The target is a bacterial acyl dehydratase, a MaoC-like protein, or possibly one domain of it. The binder is a nanobody of 115 residues. All the structures and binding outcomes here come from computation, not from measurement.

Target: MEIGEVLPEFTCPPVTRTQLALFAGASGDHNPIHVDEDAAKASGLPGAIIHGMLSMAVLGQLVTGWVPQKNLRSFATRFAAMNYPGDAIICRGKVVGKCQEGGENLVDLELEAWNSRGEKTLAGSARVMLS

Starting design: QVQLQESGGGLVQPGGSLRLSCAASGSLSDPDLNGWYRQPPGKQREWVATILSNGRTYYADSVKGRFAISRDNAKNTVYLQMNDLKPEDTAVYYCNANDMSYNSWGQGTQVTVSS

The two are predicted to dock like this:
Amino acid sequence: MEIGEVLPEFTCPPVTRTQLALFAGASGDHNPIHVDEDAAKASGLPGAIIHGMLSMAVLGQLVTGWVPQKNLRSFATRFAAMNYPGDAIICRGKVVGKCQEGGENLVDLELEAWNSRGEKTLAGSARVMLS
Amino acid sequence: QVQLQESGGGLVQPGGSLRLSCAASGSLSDPDLNGWYRQPPGKQREWVATILSNGRTYYADSVKGRFAISRDNAKNTVYLQMNDLKPEDTAVYYCNANDMSYNSWGQGTQVTVSS
């Protein structure tokens, strides 16, 4: 892997309201801004929004689809904009650093998620071991 | 560096059609996203349509069924076919191409739907 080399892209199809309801149940995050349009609008949002944790999990699949999960040494994200039901999520990654520690070859990644409306929704970083 | 040039705008009567083109030049790989946006008079720019590198397309509700985005990779050109145009479609239309390496915008082309 060369610095500047991009990972294969990963695209998650649009998240449905049914998927949000299921995620709310499974995650325990029942905040009504994720499932109730009127509650989201009352909170000053244009409508219901996708859980931040679900968006993070989608971006993580870019990395775990590229390397085994056991090779993922760190993964962090910062939220930049919201995703709404009906948005597709496009995940991207680029090699920004390389190092060697304890005989392991480590690669540092810059990660991004964008929605199908052309907004960057997550900025992230990861460190992975390659062999 | 990627440069984008829109063309195909103009004046059209309600119910008419236009086809916008967005030609890309410079060194590029296929972008992850190609999009069309528009800025109506006195309003903020709004998203219209997106085509992904895998060919999937997405549309704003206001244009679904009337507009179609497509891409010709051999010509490095993205199109927006606009049918059944309405006065509220009047705007400057901008194209965008972006991936991990760049985020480029065109200069815009005026579409006016009147009379």

Residues are numbered sequentially along each chain, with no antibody numbering scheme. The nanobody sits across a patch of strands and neighbouring loops. In CDR1, Asp32 forms a salt bridge with the target's Arg92 but lies near its like-charged Glu9, while Leu33 rests on the target's Ile90 and Trp114.

In CDR2, Thr50 hydrogen-bonds to the backbone of target Ser116, and Ser53 to target Glu9. Leu52 touches target Ile90, and Tyr58 covers target Pro14, Ala88 and Ser116. Framework Trp47 leans on target Arg117.

In CDR3, Asn98 hydrogen-bonds to target Arg92 and touches target Trp114. Met100 lies against the target's Val6, Arg92, Gly93, Lys94, Glu110 and Glu112.

## Trial 1: positions 50 and 100

Which way does predicted binding move with Thr50→Leu/Met100→Gln? Downward, and the variant cannot be placed on the target with confidence. Leucine lacks the hydroxyl that Thr50 offers the backbone of target Ser116. Glutamine is about as long as methionine but more polar, so it may lie less well along target Arg92 and Lys94. Either mutation could be responsible.

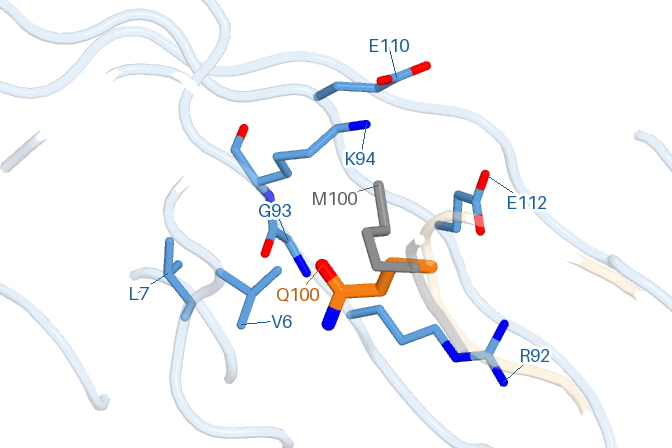
Met100→Gln overlaid on the earlier pose near target Arg92, Lys94 and Glu112, with the old side chain gray, the new one orange and target residues blue. Only one of the repeated predictions is pictured each time, with dashes for its possible hydrogen bonds; a bond that most other predictions lack is treated as absent in the text.

## Trial 2: positions 53 and 98

True or false: with Ser53→Asp/Asn98→Val, the binder is predicted to bind less well than the best design so far? True, by a wide margin, and no reliable pose emerges. Aspartate would bring a negative charge up to target Glu9, and valine's side chain cannot hydrogen-bond to target Arg92 as asparagine's can.

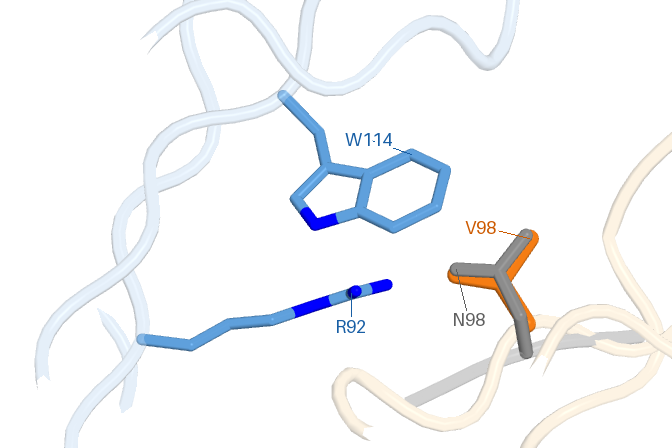
Asn98→Val overlaid on the earlier pose, with target Arg92 and Trp114.

## Trial 3: three sites in CDR2

Is the binder expected to bind better with Thr50→Gln/Leu52→Gln/Tyr58→Phe? No, far worse, and its placement is uncertain. The longer Gln50 may not reproduce threonine's bond to target Ser116, while Gln52 would put a polar amide against the target's nonpolar Ile90. Phe58 keeps the aromatic ring, and its own effect cannot be separated here.

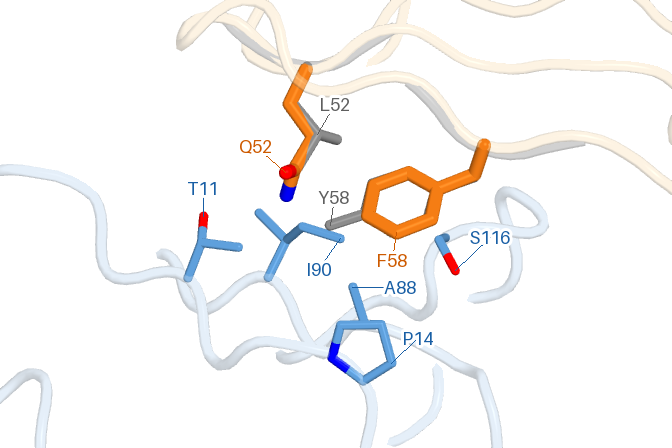
Tyr58→Phe and Leu52→Gln overlaid on the earlier pose, with target Pro14, Ala88, Ile90 and Ser116.

## Trial 4: positions 33, 52 and 53

Is Leu33→Phe/Leu52→Phe/Ser53→Gly modelled as tighter or looser than the best design so far? Much looser, with no dependable pose. Both leucines touch target Ile90, so two bulky rings might crowd that spot. Glycine also gives up the hydrogen bond to target Glu9.

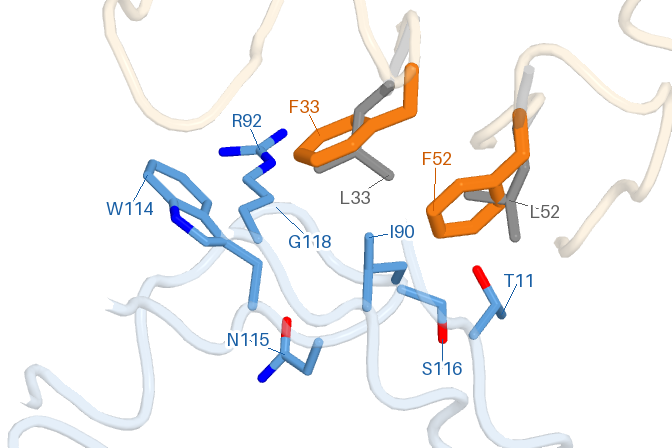
Leu52→Phe and Leu33→Phe overlaid on the earlier pose, with target Ile90, Arg92 and Trp114.

## Trial 5: positions 32, 33 and 98

In which direction does Asp32→Thr/Leu33→Lys/Asn98→Gly shift computed binding? Sharply downward, leaving the pose in doubt. The binder loses the side chains at 32 and 98 that engage target Arg92. Lysine also brings a charge to the target's hydrophobic Ile90 and Trp114, a likely mismatch.

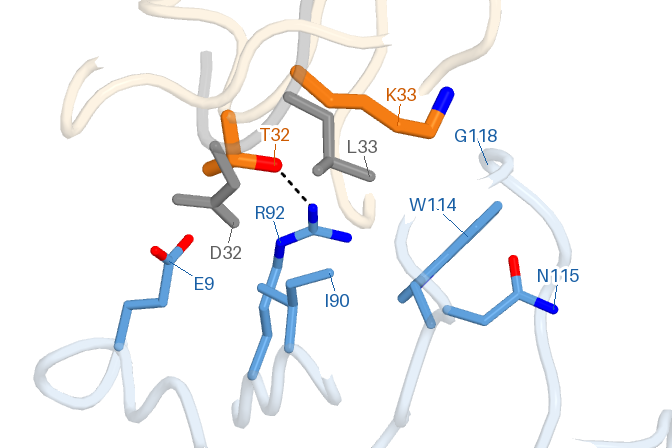
Leu33→Lys and Asp32→Thr, with target Glu9, Ile90, Arg92 and Trp114.

## Trial 6: positions 50 and 99

True or false: Thr50→Val/Asp99→Met weakens predicted binding? True, greatly, and the model finds no convincing pose. Valine has threonine's shape without its hydroxyl, which suggests that the bond to target Ser116 matters. Asp99 only grazes target Arg92, but methionine there could still disturb CDR3.

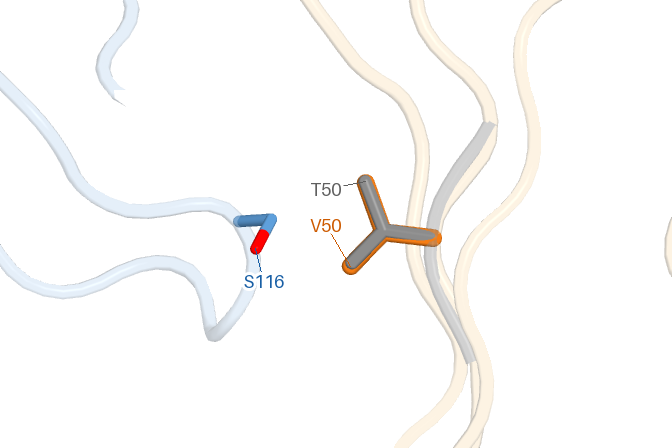
Thr50→Val overlaid on the earlier pose, with target Ser116.

## Trial 7: positions 33 and 53

Does the binder bind better in the model with Leu33→Ile/Ser53→Arg? Yes, and both mutations are carried forward. Arg53 replaces serine's hydrogen bond to target Glu9 with a salt bridge. Ile33 stays on target Trp114 but loses Ile90. Elsewhere, the binder's Met100 gains a backbone hydrogen bond to target Lys94 and leaves Val6. The new charge pair is a plausible source of the gain, though neither mutation is tested alone.

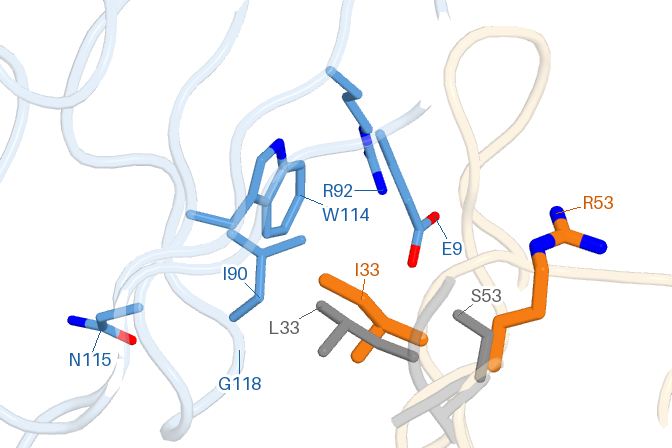
Leu33→Ile and Ser53→Arg, with target Glu9, Ile90 and Trp114.

## Trial 8: positions 32, 33 and 50

Is Asp32→Tyr/Ile33→Gly/Thr50→Ser predicted to be tighter or looser than the best design so far? Far looser, without a trustworthy pose. Tyrosine cannot form the salt bridge with target Arg92, and glycine leaves no side chain to cover target Trp114. Ser50 retains a hydroxyl, making it the mildest change chemically.

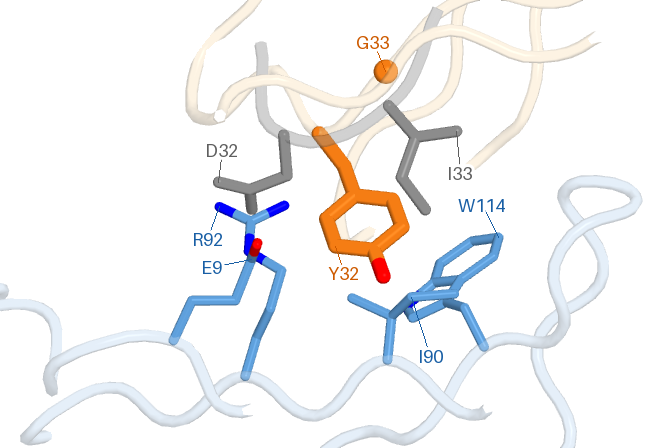
Asp32→Tyr and Ile33→Gly, with target Glu9, Ile90, Arg92 and Trp114.

## Trial 9: positions 32 and 100

Which way does expected binding go with Asp32→Gln/Met100→Tyr? Steeply down, and the pose is unresolved. Glutamine removes the charge that pairs with target Arg92. A rigid tyrosine ring may also fail to follow the surface between target Arg92 and Glu112 as flexible methionine does.

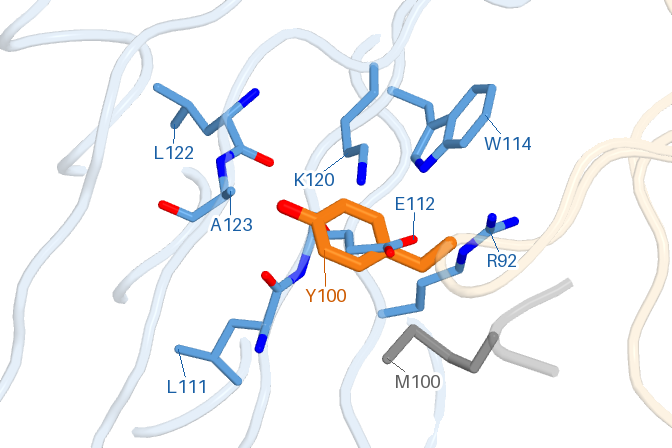
Met100→Tyr overlaid on the earlier pose, with target Arg92, Glu112, Trp114 and Leu122.

## Trial 10: positions 32, 54 and 58

True or false: Asp32→Val/Asn54→Arg/Tyr58→Phe is modelled to bind less well than the best design so far? True. Val32 loses the salt bridge with target Arg92 and finds no lasting partner. Asn54 only brushes target Thr11, and Arg54 makes no stable contact. Phe58 covers target Ala88 and Ser116 just as tyrosine does.

Nearby, the binder's Ile33 shifts from target Trp114 to Ile90. Its Asp99 and Met100 lose backbone hydrogen bonds to target Arg92 and Lys94 respectively, while Asn98 gains one to Arg92. Losing a polar partner for Arg92 at position 32 may explain the decline.

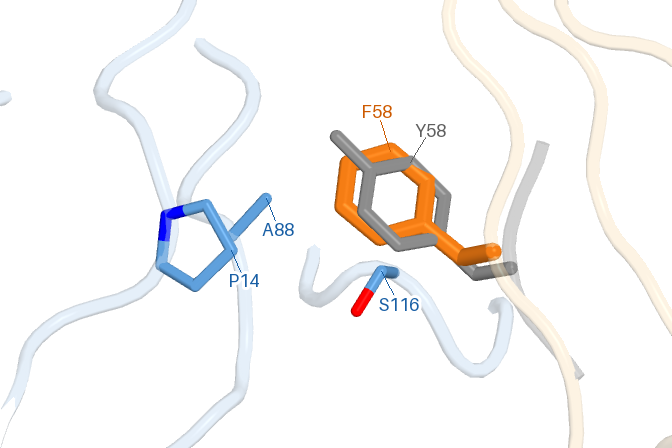
Tyr58→Phe, with target Pro14, Ala88 and Ser116.

## Trial 11: positions 32 and 33

Does Asp32→Ser/Ile33→Pro improve predicted binding? No, it is far worse. Ser32 makes no persistent contact, and Pro33 leaves target Trp114 and merely skims Arg92. The binder's Asp99 also loses its backbone bond to that arginine. Proline restricts the backbone and may pull CDR1 out of position, so this says little about serine itself.

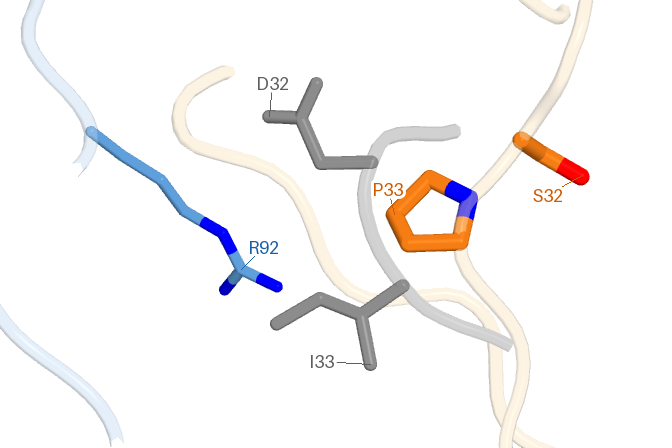
Asp32→Ser and Ile33→Pro near target Arg92, with the old binder overlaid on the new pose.

## Trial 12: positions 58, 99 and 100

Tighter or looser: how is Tyr58→Ile/Asp99→Gln/Met100→Ala expected to bind? Much looser, with no credible placement. Isoleucine removes the flat ring from target Ala88 and Ser116, and alanine is probably too short to fill Met100's broad site. Asp99 bonds to target Arg92 through the backbone, so glutamine's effect is hard to judge.

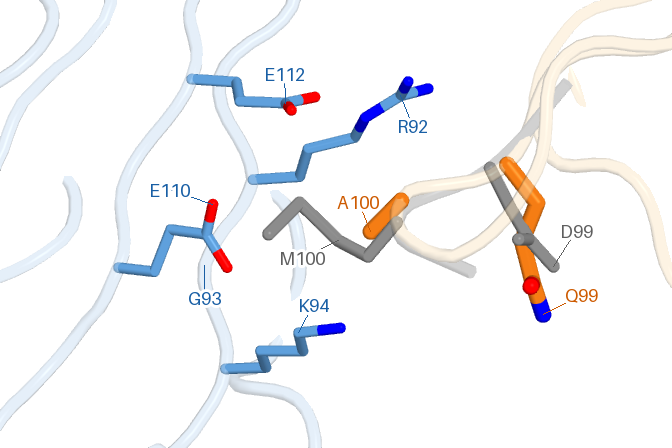
Met100→Ala and Asp99→Gln overlaid on the earlier pose, with target Arg92, Lys94, Glu110 and Glu112.

## Trial 13: position 99

In which direction does Asp99→Asn move computed binding? Upward, so it joins the best design so far, and here the credit belongs to one mutation. Asn99 keeps the backbone hydrogen bond to target Arg92. Other contacts actually fade: Asp32's packing on target Arg92, Trp47's on target Ser116, and Met100's backbone bond to target Lys94.

The contacts therefore do not explain the gain. Perhaps a neutral residue of aspartate's size suits a loop that lies near the target's acidic Glu110 and Glu112.

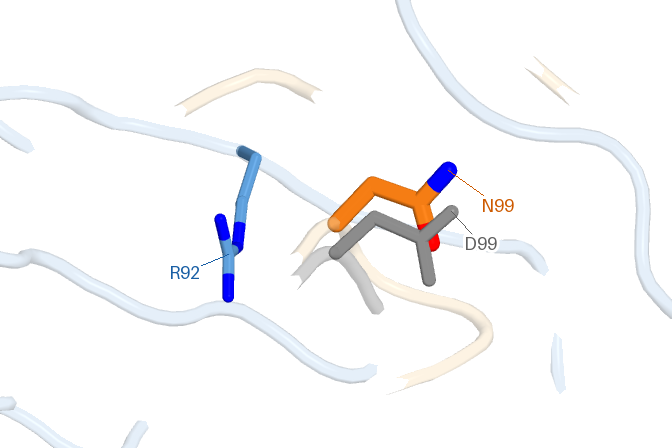
Asp99→Asn, with target Arg92.

## Trial 14: positions 32 and 58

True or false: Asp32→Trp/Tyr58→Gln lowers predicted affinity? True, severely, and the pose becomes unreliable. Tryptophan may be too bulky for the charged spot by target Glu9 and Arg92. Glutamine, meanwhile, offers no ring to lay over target Ala88 and Ser116.

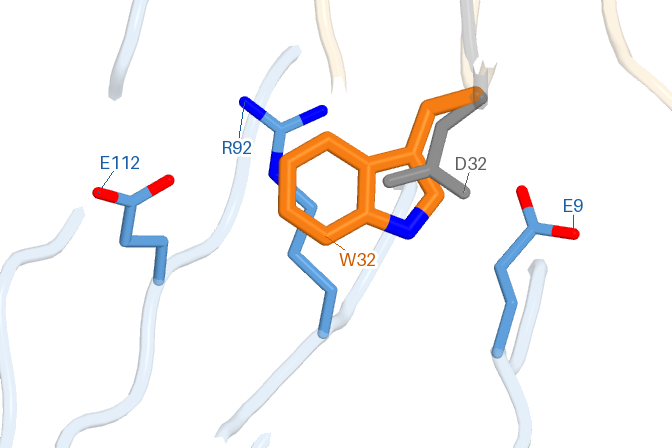
Asp32→Trp overlaid on the earlier pose, with target Glu9, Arg92 and Glu112.

## Trial 15: positions 52, 58 and 103

Is modelled binding better with Leu52→Met/Tyr58→Gly/Asn103→Gly? No, much worse, and no pose stands out. Methionine could still offer target Ile90 a nonpolar surface, and Asn103 has only a glancing contact with target Trp114. Stripping the ring from position 58 seems the likeliest cause, though it is not isolated.

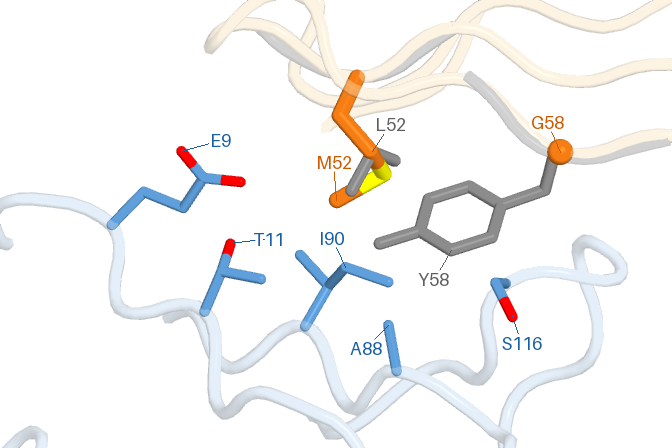
Tyr58→Gly and Leu52→Met overlaid on the earlier pose, with target Ala88, Ile90 and Ser116.

## Trial 16: positions 32, 56 and 58

Is Asp32→Ser/Arg56→Pro/Tyr58→Phe predicted to be tighter or looser than the best design so far? Tighter, and all three mutations are kept. Ser32 gives up the salt bridge but hydrogen-bonds to both target Glu9 and Arg92, packs against the latter, and ends the pairing of like charges. Phe58 adds target Pro14 to Ala88 and Ser116, and the binder's Met100 regains target Val6.

Neither arginine nor proline at 56 holds a contact, so any effect there is probably through loop shape. Ser32 and Phe58 both appeared in weaker variants, which suggests that their value depends on the accompanying mutations.

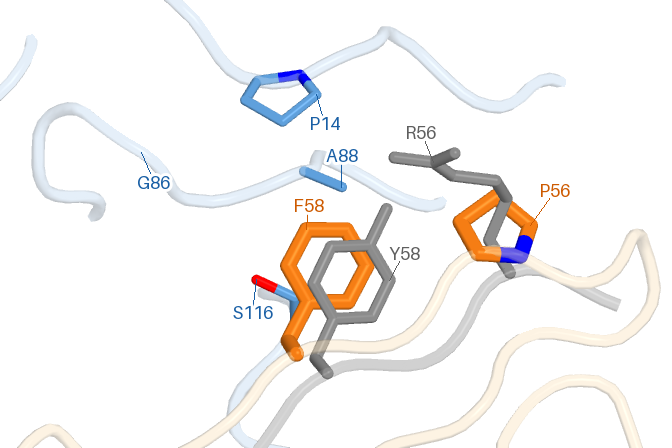
Tyr58→Phe and Arg56→Pro, with target Pro14, Gly86, Ala88 and Ser116.

## The resulting design

The best design overall is that of trial 16, carrying Asp32→Ser/Leu33→Ile/Ser53→Arg/Arg56→Pro/Tyr58→Phe/Asp99→Asn. It is predicted to bind far better than the start, although confidence in its modelled interface is only moderate.

Final design: QVQLQESGGGLVQPGGSLRLSCAASGSLSDPSINGWYRQPPGKQREWVATILRNGPTFYADSVKGRFAISRDNAKNTVYLQMNDLKPEDTAVYYCNANNMSYNSWGQGTQVTVSS

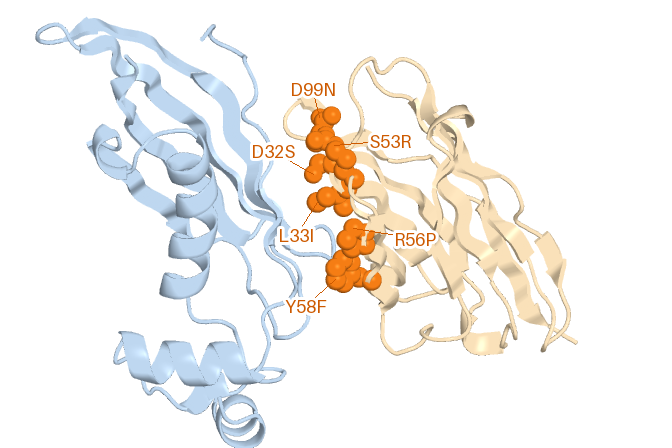
The whole final complex, with the target pale blue, the binder pale orange and the side chains that differ from the start as orange spheres.

## What this target wants

The predictions favor polar partners for the target's Arg92 and Glu9. The binder's small, neutral Ser32 reaches both, Arg53 pairs with Glu9, and Asn98 and the backbone of Asn99 hold Arg92. Asparagine is preferred to aspartate at 99, the only preference tested alone.

They also favor medium-sized aliphatic side chains at binder positions 33 and 52, with Ile33 finally covering target Ile90 and Trp114 and Leu52 touching Ile90. An aromatic ring at 58 suits target Pro14, Ala88 and Ser116. Thr50 supplies a hydroxyl for the target's Ser116 backbone, and flexible Met100 spans the surface around target Gly93. Framework Tyr37 and Trp47 meet target Arg117, though neither is varied.

The predictions disfavor variants with bulky or nonpolar residues at 32, with glycine, proline, lysine or phenylalanine at 33, with an acid at 53, or without a ring at 58. Every variant replacing Thr50, Leu52, Asn98 or Met100 also fares worse. These cautions all come from combined mutations, many with uncertain poses, so they are tendencies and not verdicts on single residues.